Researcher: How does a small helical binder cover a largely greasy surface while also satisfying the arginines and exposed backbone along its edges? The target is an alkylhydroperoxidase AhpD family core domain protein from Bacillota.

Target sequence: MNEAFKESGIAMPLKGGKTVTEENRYLTGLDLQNPLYGNEIAERYVWLPDDFAKALPAFLTELQFGDFASRAGLDSKTRELLIISALAALGGSEMQVKAHFNGALKAGNSKEEIVCVLVQAMPYMGIPRLFNALNSIREYFN

Starting minibinder: GWRVSREEVAANRAETDRKAEQFGIDVYNTDGEKGRVARVAGAALATLLYADKANGIELTDEELAIKIEDLMLIVKFYTHFN

Modelled complex:
């Protein structure tokens, strides 16, 4: 996870979080990704030219899961709640909000906990982004 | 259901902000998309930490700092990679 953070100028993080190496980041990433998301990303993008269809899912597995989700600071339940909140705040990412709602459930969060976290963030997210996010997950509420 | 007061969330958010400043990360002070995403993720973390505190789970300053570090990586990932 080196070059993007160097380029952005983010100050060096505290050293307590990292748990992976270059040699194991991919397989560690798969172990963290598969229980929540399976092979969803690889399946979604098989239509890309062969180099990208393999490289893009591998990049996400290594970075998002191997490098980031393996870190010691956030457990899987908490991490998924923060991710879905970040996606809601970003706006225009409602497909990803819906996918991460399912991942947050599989990480052990309840539907009520996820909604509460989003609603509590309303002062910072704003009403339109909050409702767009909630509309994207409507099918999970009968 | 599961509830946390707005005042308790605000207090936990202030602690999160202090740790981010301690690390030289001023994303909370920026306008626009990155700042908004950071503030929302920070509010989510504060909500969760307050719920934990209500259940008798408290963190050391170092445990909190590591969680803030991981939060900032999430913000970075989604404002630069997605």
């Amino acid at each position: 996870m080196n070059e993007a953070f160097k380029e952005s100028g983010i100050a060096m993080p505290l050293k307590g979080g990292k748990t992976v190496t270059e040699e194991n980041r991919y397989l560690t990433g798969l172990d963290l990704q598969n229980p929540l998301y399976g092979n969803e990303i690889a399946e979604r993008y098989v239509w890309l030219p062969d180099d990208f269809a393999k490289a893009l899912p591998a990049f996400l597995t290594e970075l998002q899961f191997g490098d980031f989700a393996s870190r010691a600071g956030l457990d899987s339940k908490t991490r998924e709640l923060l991710i879905i909140s970040a996606l809601a705040a970003l706006g225009g990412s409602e497909m990803q909000v819906k996918a991460h709602f399912n991942g947050a459930l599989k990480a052990g969060n309840s539907k009520e906990e996820i909604v509460c976290v989003l609603v509590q963030a309303m002062p910072y997210m704003g009403i339109p982004r909050l409702f767009n996010a909630l509309n994207s997950i409507r099918e999970y509420f009968n | 259901g599961w509830r946390v007061s707005r005042e308790e969330v605000a207090a936990n958010r202030a602690e999160t902000d202090r740790k981010a400043e301690q690390f030289g990360i001023d994303v909370y002070n920026t306008d626009g998309e990155k700042g908004r995403v950071a503030r929302v993720a920070g509010a989510a973390l504060a909500t969760l930490l307050y719920a934990d505190k209500a259940n008798g789970i408290e963190l050391t300053d170092e445990e909190l700092a590591i969680k803030i570090e991981d939060l900032m990586l999430i913000v970075k990932f989604y404002t630069h990679f997605n």

Modeller: The binder's second and third helices lie against the target's helices and an adjoining loop. Every structure and outcome here comes from computation, with nothing measured. Each design is compared with the parent sequence, the best so far.

Researcher: Take K to R at position 67 and D to M at position 70, in the binder's third helix. Both old residues hydrogen-bond to the target's loop backbone, and D70 forms salt bridges with target R71 and R79.

Modeller: Computed binding goes down, so the parent stays. R67 pairs with target D75, but the original polar links vanish. Methionine cannot replace a carboxylate between arginines, which probably contributes.

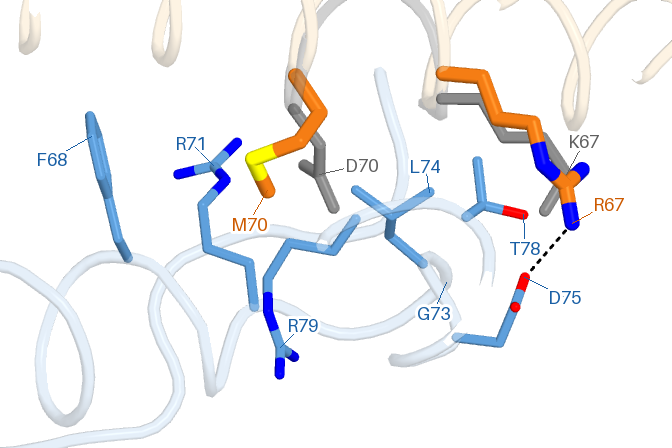
The swaps at 67 and 70 near target R71, G73, L74, D75 and R79, with old side chains gray, new ones orange and target residues blue. These views use one predicted model apiece and draw its polar contacts as dashes; a bond that most other predictions lack is treated as absent in the text.

Researcher: What about T to V at position 47 and Y to F at position 78? T47, in the second helix, touches target Q120. Y78, in the third, hydrogen-bonds to target Q64 and rests on I83 and L87.

Modeller: Predicted binding is about level, and neither is kept. Both retain their packing, so the lost tyrosine hydrogen bond seems dispensable.

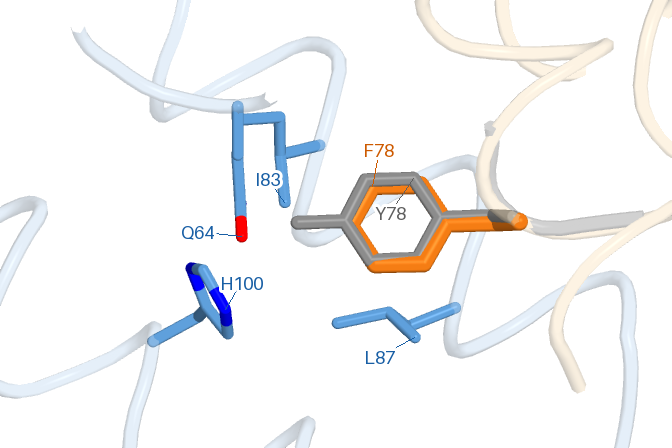
Y to F at position 78, with target Q64, I83 and L87.

Researcher: And L to M at position 73, against target F68 and R71, with Y to L at position 78?

Modeller: The predicted effect is neutral, leaving the parent in place. M73 keeps the same partners, while L78 meets target A86 and L87. Aliphatic bulk apparently serves here too.

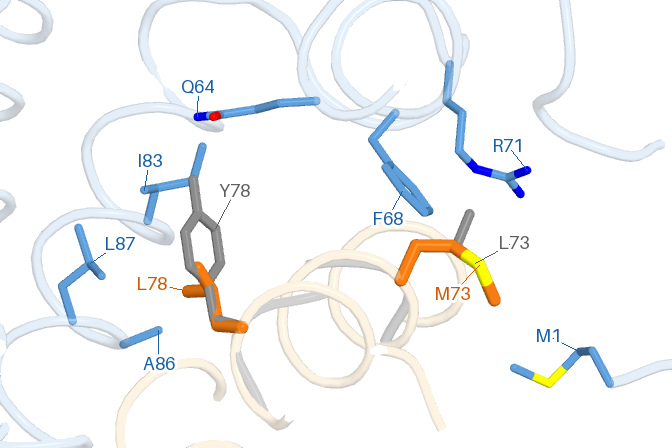
The swaps at 73 and 78, with target F68, R71, A86 and L87.

Researcher: Consider R to Q at position 13 and K to E at position 76. First-helix R13 leans on target Y124, and third-helix K76 on target I10.

Modeller: Computed binding hardly moves, and both are dropped. Q13 still reaches Y124, while E76 loses contact. Neither positive charge looks essential.

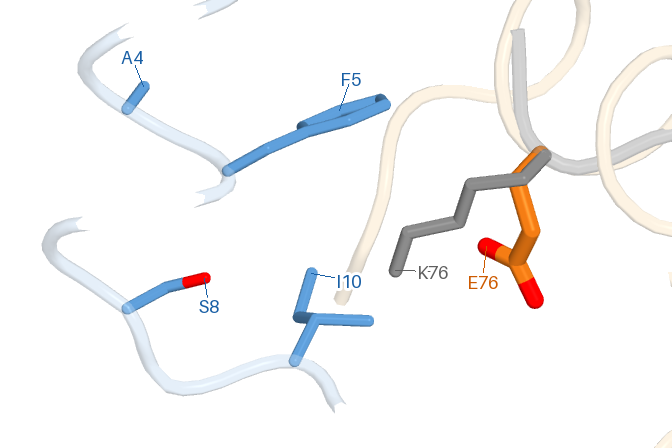
K to E at position 76, near target F5, S8 and I10.

Researcher: What of V to T at position 4 and Q to L at position 22? V4, in a loop, makes a backbone hydrogen bond to target Q120. Q22, in the first helix, has no lasting contact.

Modeller: This design is predicted to bind more tightly and becomes the parent sequence. Neither new residue holds the target steadily, but the binder repositions. Its V9 reaches target M122 and P123, and its R13 bonds to the P123 backbone, while its W2 lets go. The benefit seems indirect and cannot be assigned to either swap.

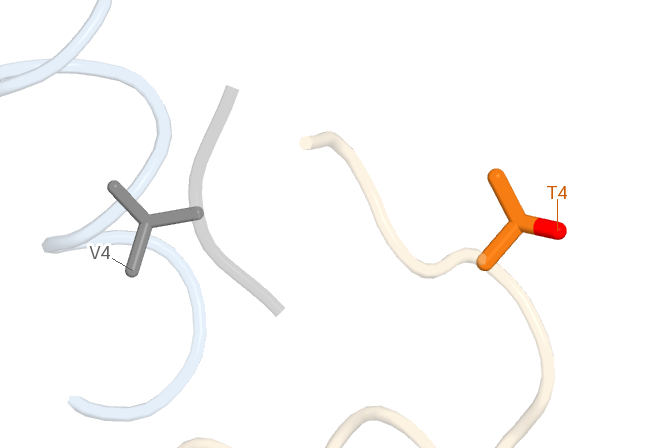
V to T at position 4, with the old binder overlaid on the new pose and no target residue near enough to show.

Researcher: Now L to V at position 48 and Y to N at position 78? Second-helix L48 touches target L81, and Y78 still meets Q64, I83 and L87.

Modeller: It is a poorer predicted binder and is set aside. V48 touches target T78, and N78 only grazes the surface. Since phenylalanine and leucine are tolerated at 78, lost hydrophobic bulk is a plausible cause, though V48 may share the blame.

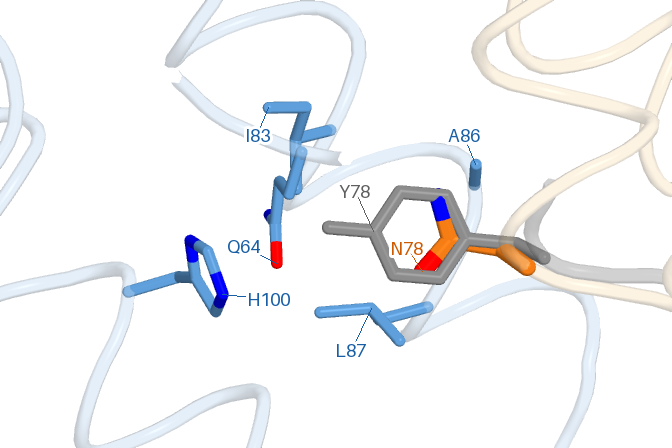
Y to N at position 78, with target Q64, I83, A86 and L87.

Researcher: How about A to S at position 38 and T to V at position 47, both in the second helix? A38 has no stable partner, and T47 now just brushes target Q120.

Modeller: Computed binding goes up, and both carry forward. In a shifted pose, V47 nestles against target L81, L82, S85 and V117, and binder W2 returns to E113, C116 and V117. S38 stays out of contact. A methyl replacing a hydroxyl suits this greasy patch, but the same swap brings no gain in the earlier design, so context or S38 may matter.

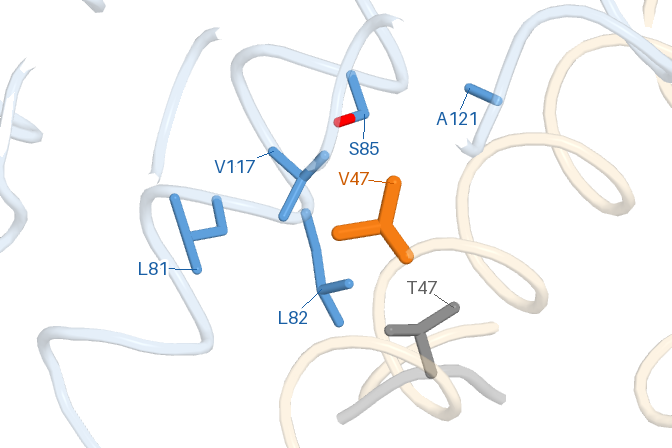
T to V at position 47, with the old binder overlaid on the new pose, beside target L81, L82, S85 and V117.

Researcher: Take L to D at position 22 and Y to F at position 50. L22 skims target S8, and second-helix Y50 rests on target Q120.

Modeller: There is little predicted change, so the parent stands. D22 is free of the target, and F50 touches C116 and Q120, suggesting that the hydroxyl is unnecessary.

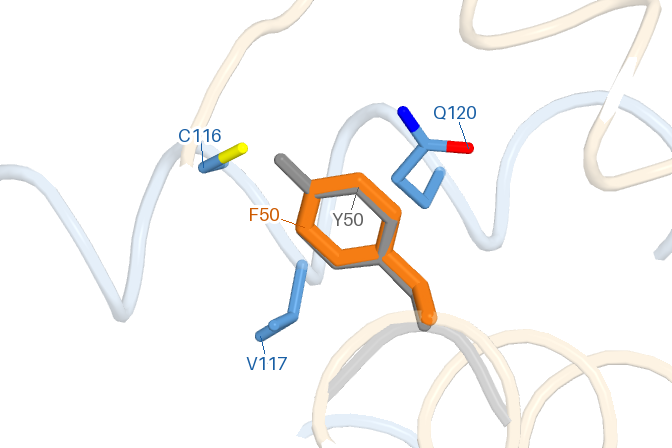
Y to F at position 50, with target C116, V117 and Q120.

Researcher: And G to W at position 24, a loop residue grazing target A4, with Y to L at position 50?

Modeller: The predicted effect is strongly negative, and both are discarded. Neither new side chain finds a steady partner, the binder moves, and its W2 loses its patch. Losing either the ring or glycine's backbone freedom could be responsible.

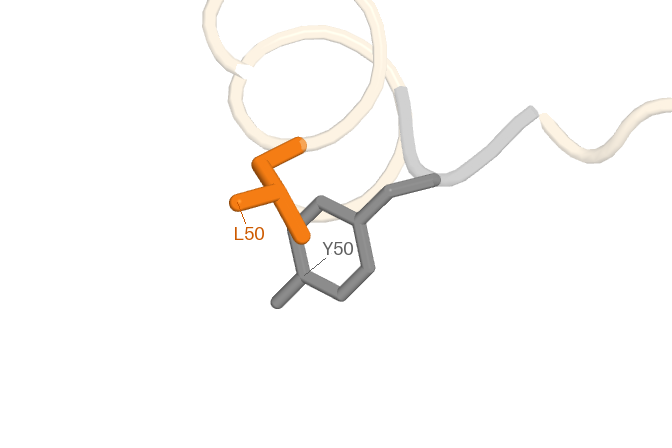
Y to L at position 50, with the old binder overlaid on the new pose and no target residue within drawing range.

Researcher: What about R to M at position 39 and E to Y at position 62? Second-helix R39 hydrogen-bonds to the backbone of target A89 and L90, but lies near target R129. Third-helix E62 brushes target A11.

Modeller: Predicted binding is similar, and the parent remains. M39 lies against target Y124 and R129, while Y62 makes no lasting contact. Relief from charge repulsion may offset the lost hydrogen bonds.

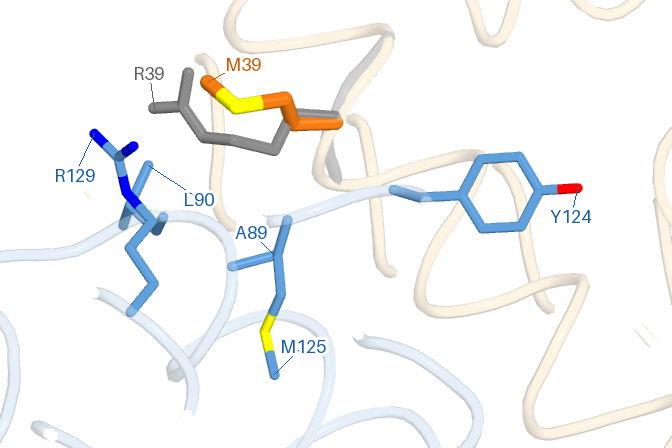
R to M at position 39, with target A89, L90, Y124 and R129.

Researcher: Consider L to Q at position 22, beside target S8, and D to S at position 52, a second-helix residue without a partner.

Modeller: The predicted effect is negligible, and neither is adopted. Both new residues stay off the target, consistent with peripheral positions.

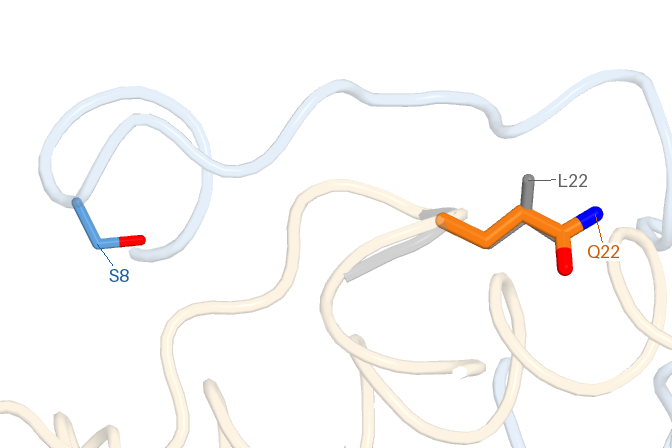
L to Q at position 22, near target S8.

Researcher: And K to L at position 67 with F to Y at position 77? K67 now touches target L74, while third-helix F77 sits against target L63, Q64 and F68.

Modeller: Computed binding holds steady, so the parent does too. L67 meets target G73 and L74, and Y77 keeps the same neighbours. The lysine's charge seems optional, pointing to D70 as the likelier source of the earlier loss.

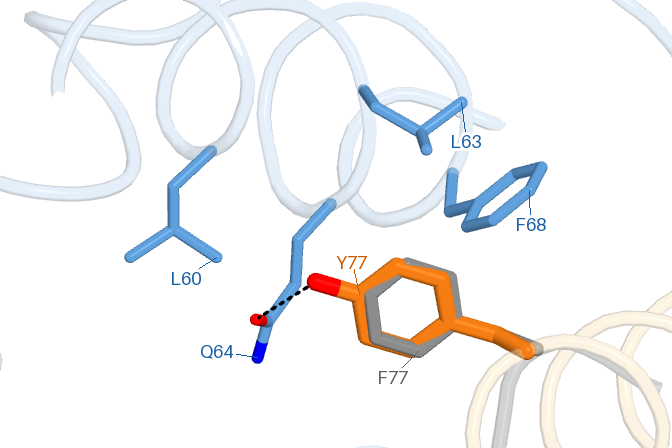
F to Y at position 77, with target L63, Q64 and F68.

Researcher: What of R to E at position 36 and V to A at position 47? Second-helix R36 touches target L90, and V47 occupies the patch around target L81 and V117.

Modeller: This design is predicted to bind far more weakly and is dropped. E36 gains a salt bridge with target R129, but A47 merely brushes Q120, and the pose shifts, loosening binder W2. Alanine is probably too small for the patch, although the charge reversal could also pull the binder out of place.

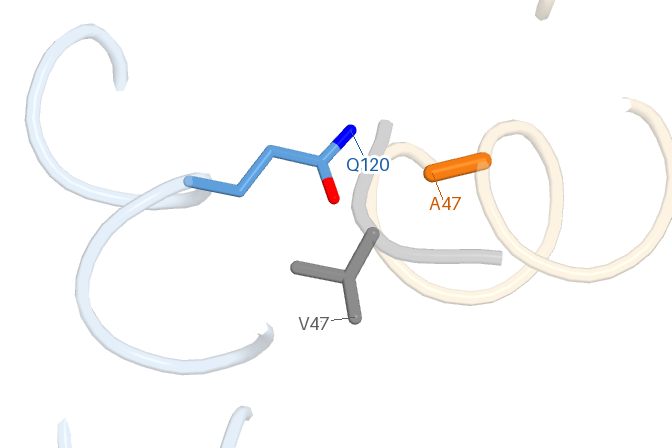
V to A at position 47, with the old binder overlaid on the new pose, near target Q120.

Researcher: Take G to D at position 24, near target A4, and Y to R at position 50, on target Q120.

Modeller: Computed binding goes down, and the parent stays. D24 has no steady partner, R50 scarcely reaches Q120, and binder W2 again slips as the pose changes. Both designs that remove this ring also replace the glycine, so the causes remain entangled.

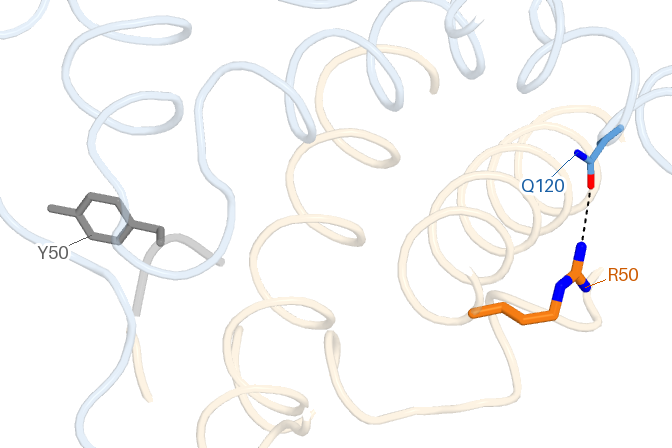
Y to R at position 50, with the old binder overlaid on the new pose, near target Q120.

Researcher: How about V to A at position 9 and I to L at position 74? V9 touches target P123, and third-helix I74 sits on target L82 and I83.

Modeller: The prediction is essentially unchanged, and neither is retained. A9 only skims target Q120, while L74 keeps both partners, so the exact branching appears unimportant.

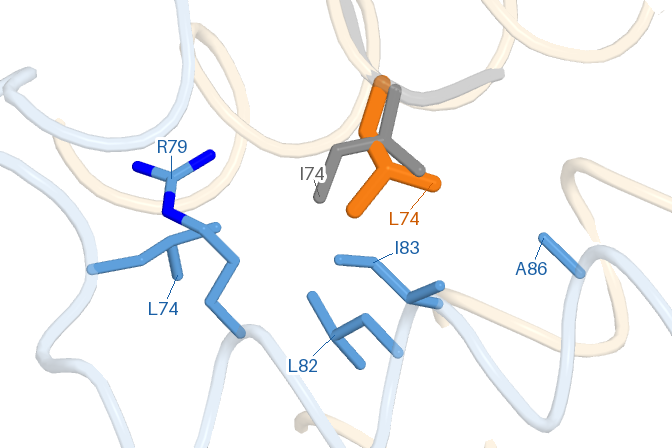
I to L at position 74, with target L82 and I83.

Researcher: And I to Q at position 68, a third-helix residue on target F5, with F to L at position 77, against target L63, Q64 and F68?

Modeller: It is a comparable predicted binder, so the parent stays. Q68 loses contact, but L77 keeps its partners, suggesting that this spot does not require a ring.

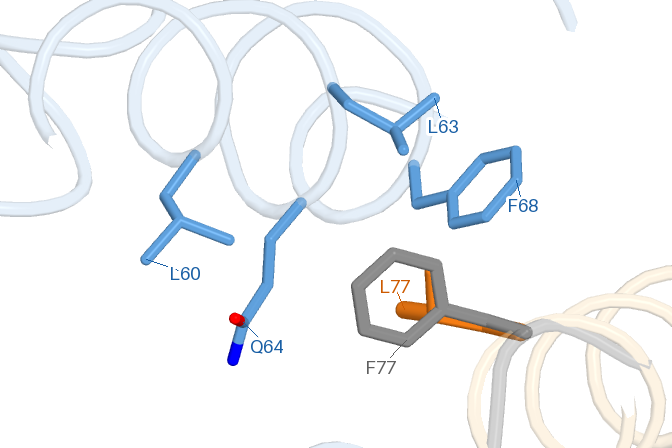
F to L at position 77, with target L63, Q64 and F68.

Researcher: Which design is best overall?

Modeller: The one carrying T4, L22, S38 and V47. It is a far better predicted binder than the start, with a confidently modelled interface.

Final sequence: GWRTSREEVAANRAETDRKAELFGIDVYNTDGEKGRVSRVAGAALAVLLYADKANGIELTDEELAIKIEDLMLIVKFYTHFN

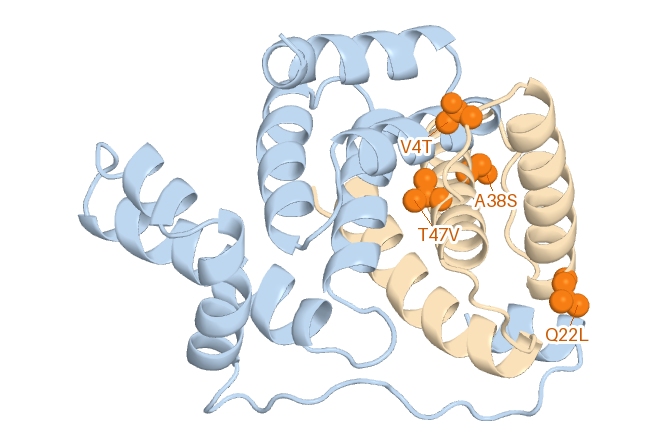
The whole final complex, with the target pale blue, the binder pale orange and side chains differing from the start as orange spheres.

Researcher: What does this target want from a binder?

Modeller: The predictions favor a hydrophobic core with a polar anchor. That means valine at binder position 47 against target L81, L82 and V117, isoleucine or leucine at 74, and large hydrophobic or aromatic side chains at 77 and 78. Aspartate at 70 complements target R71, R79 and the loop backbone. The best pose also seats binder W2 on target C116 and V117, with an aromatic ring at binder position 50 and glycine at 24.

Although paired swaps limit certainty, the predictions argue against shrinking 47, making 78 small and polar, removing the carboxylate at 70, or replacing the ring at 50 and the glycine together. In these models, a new salt bridge at the rim does not make up for lost core contacts.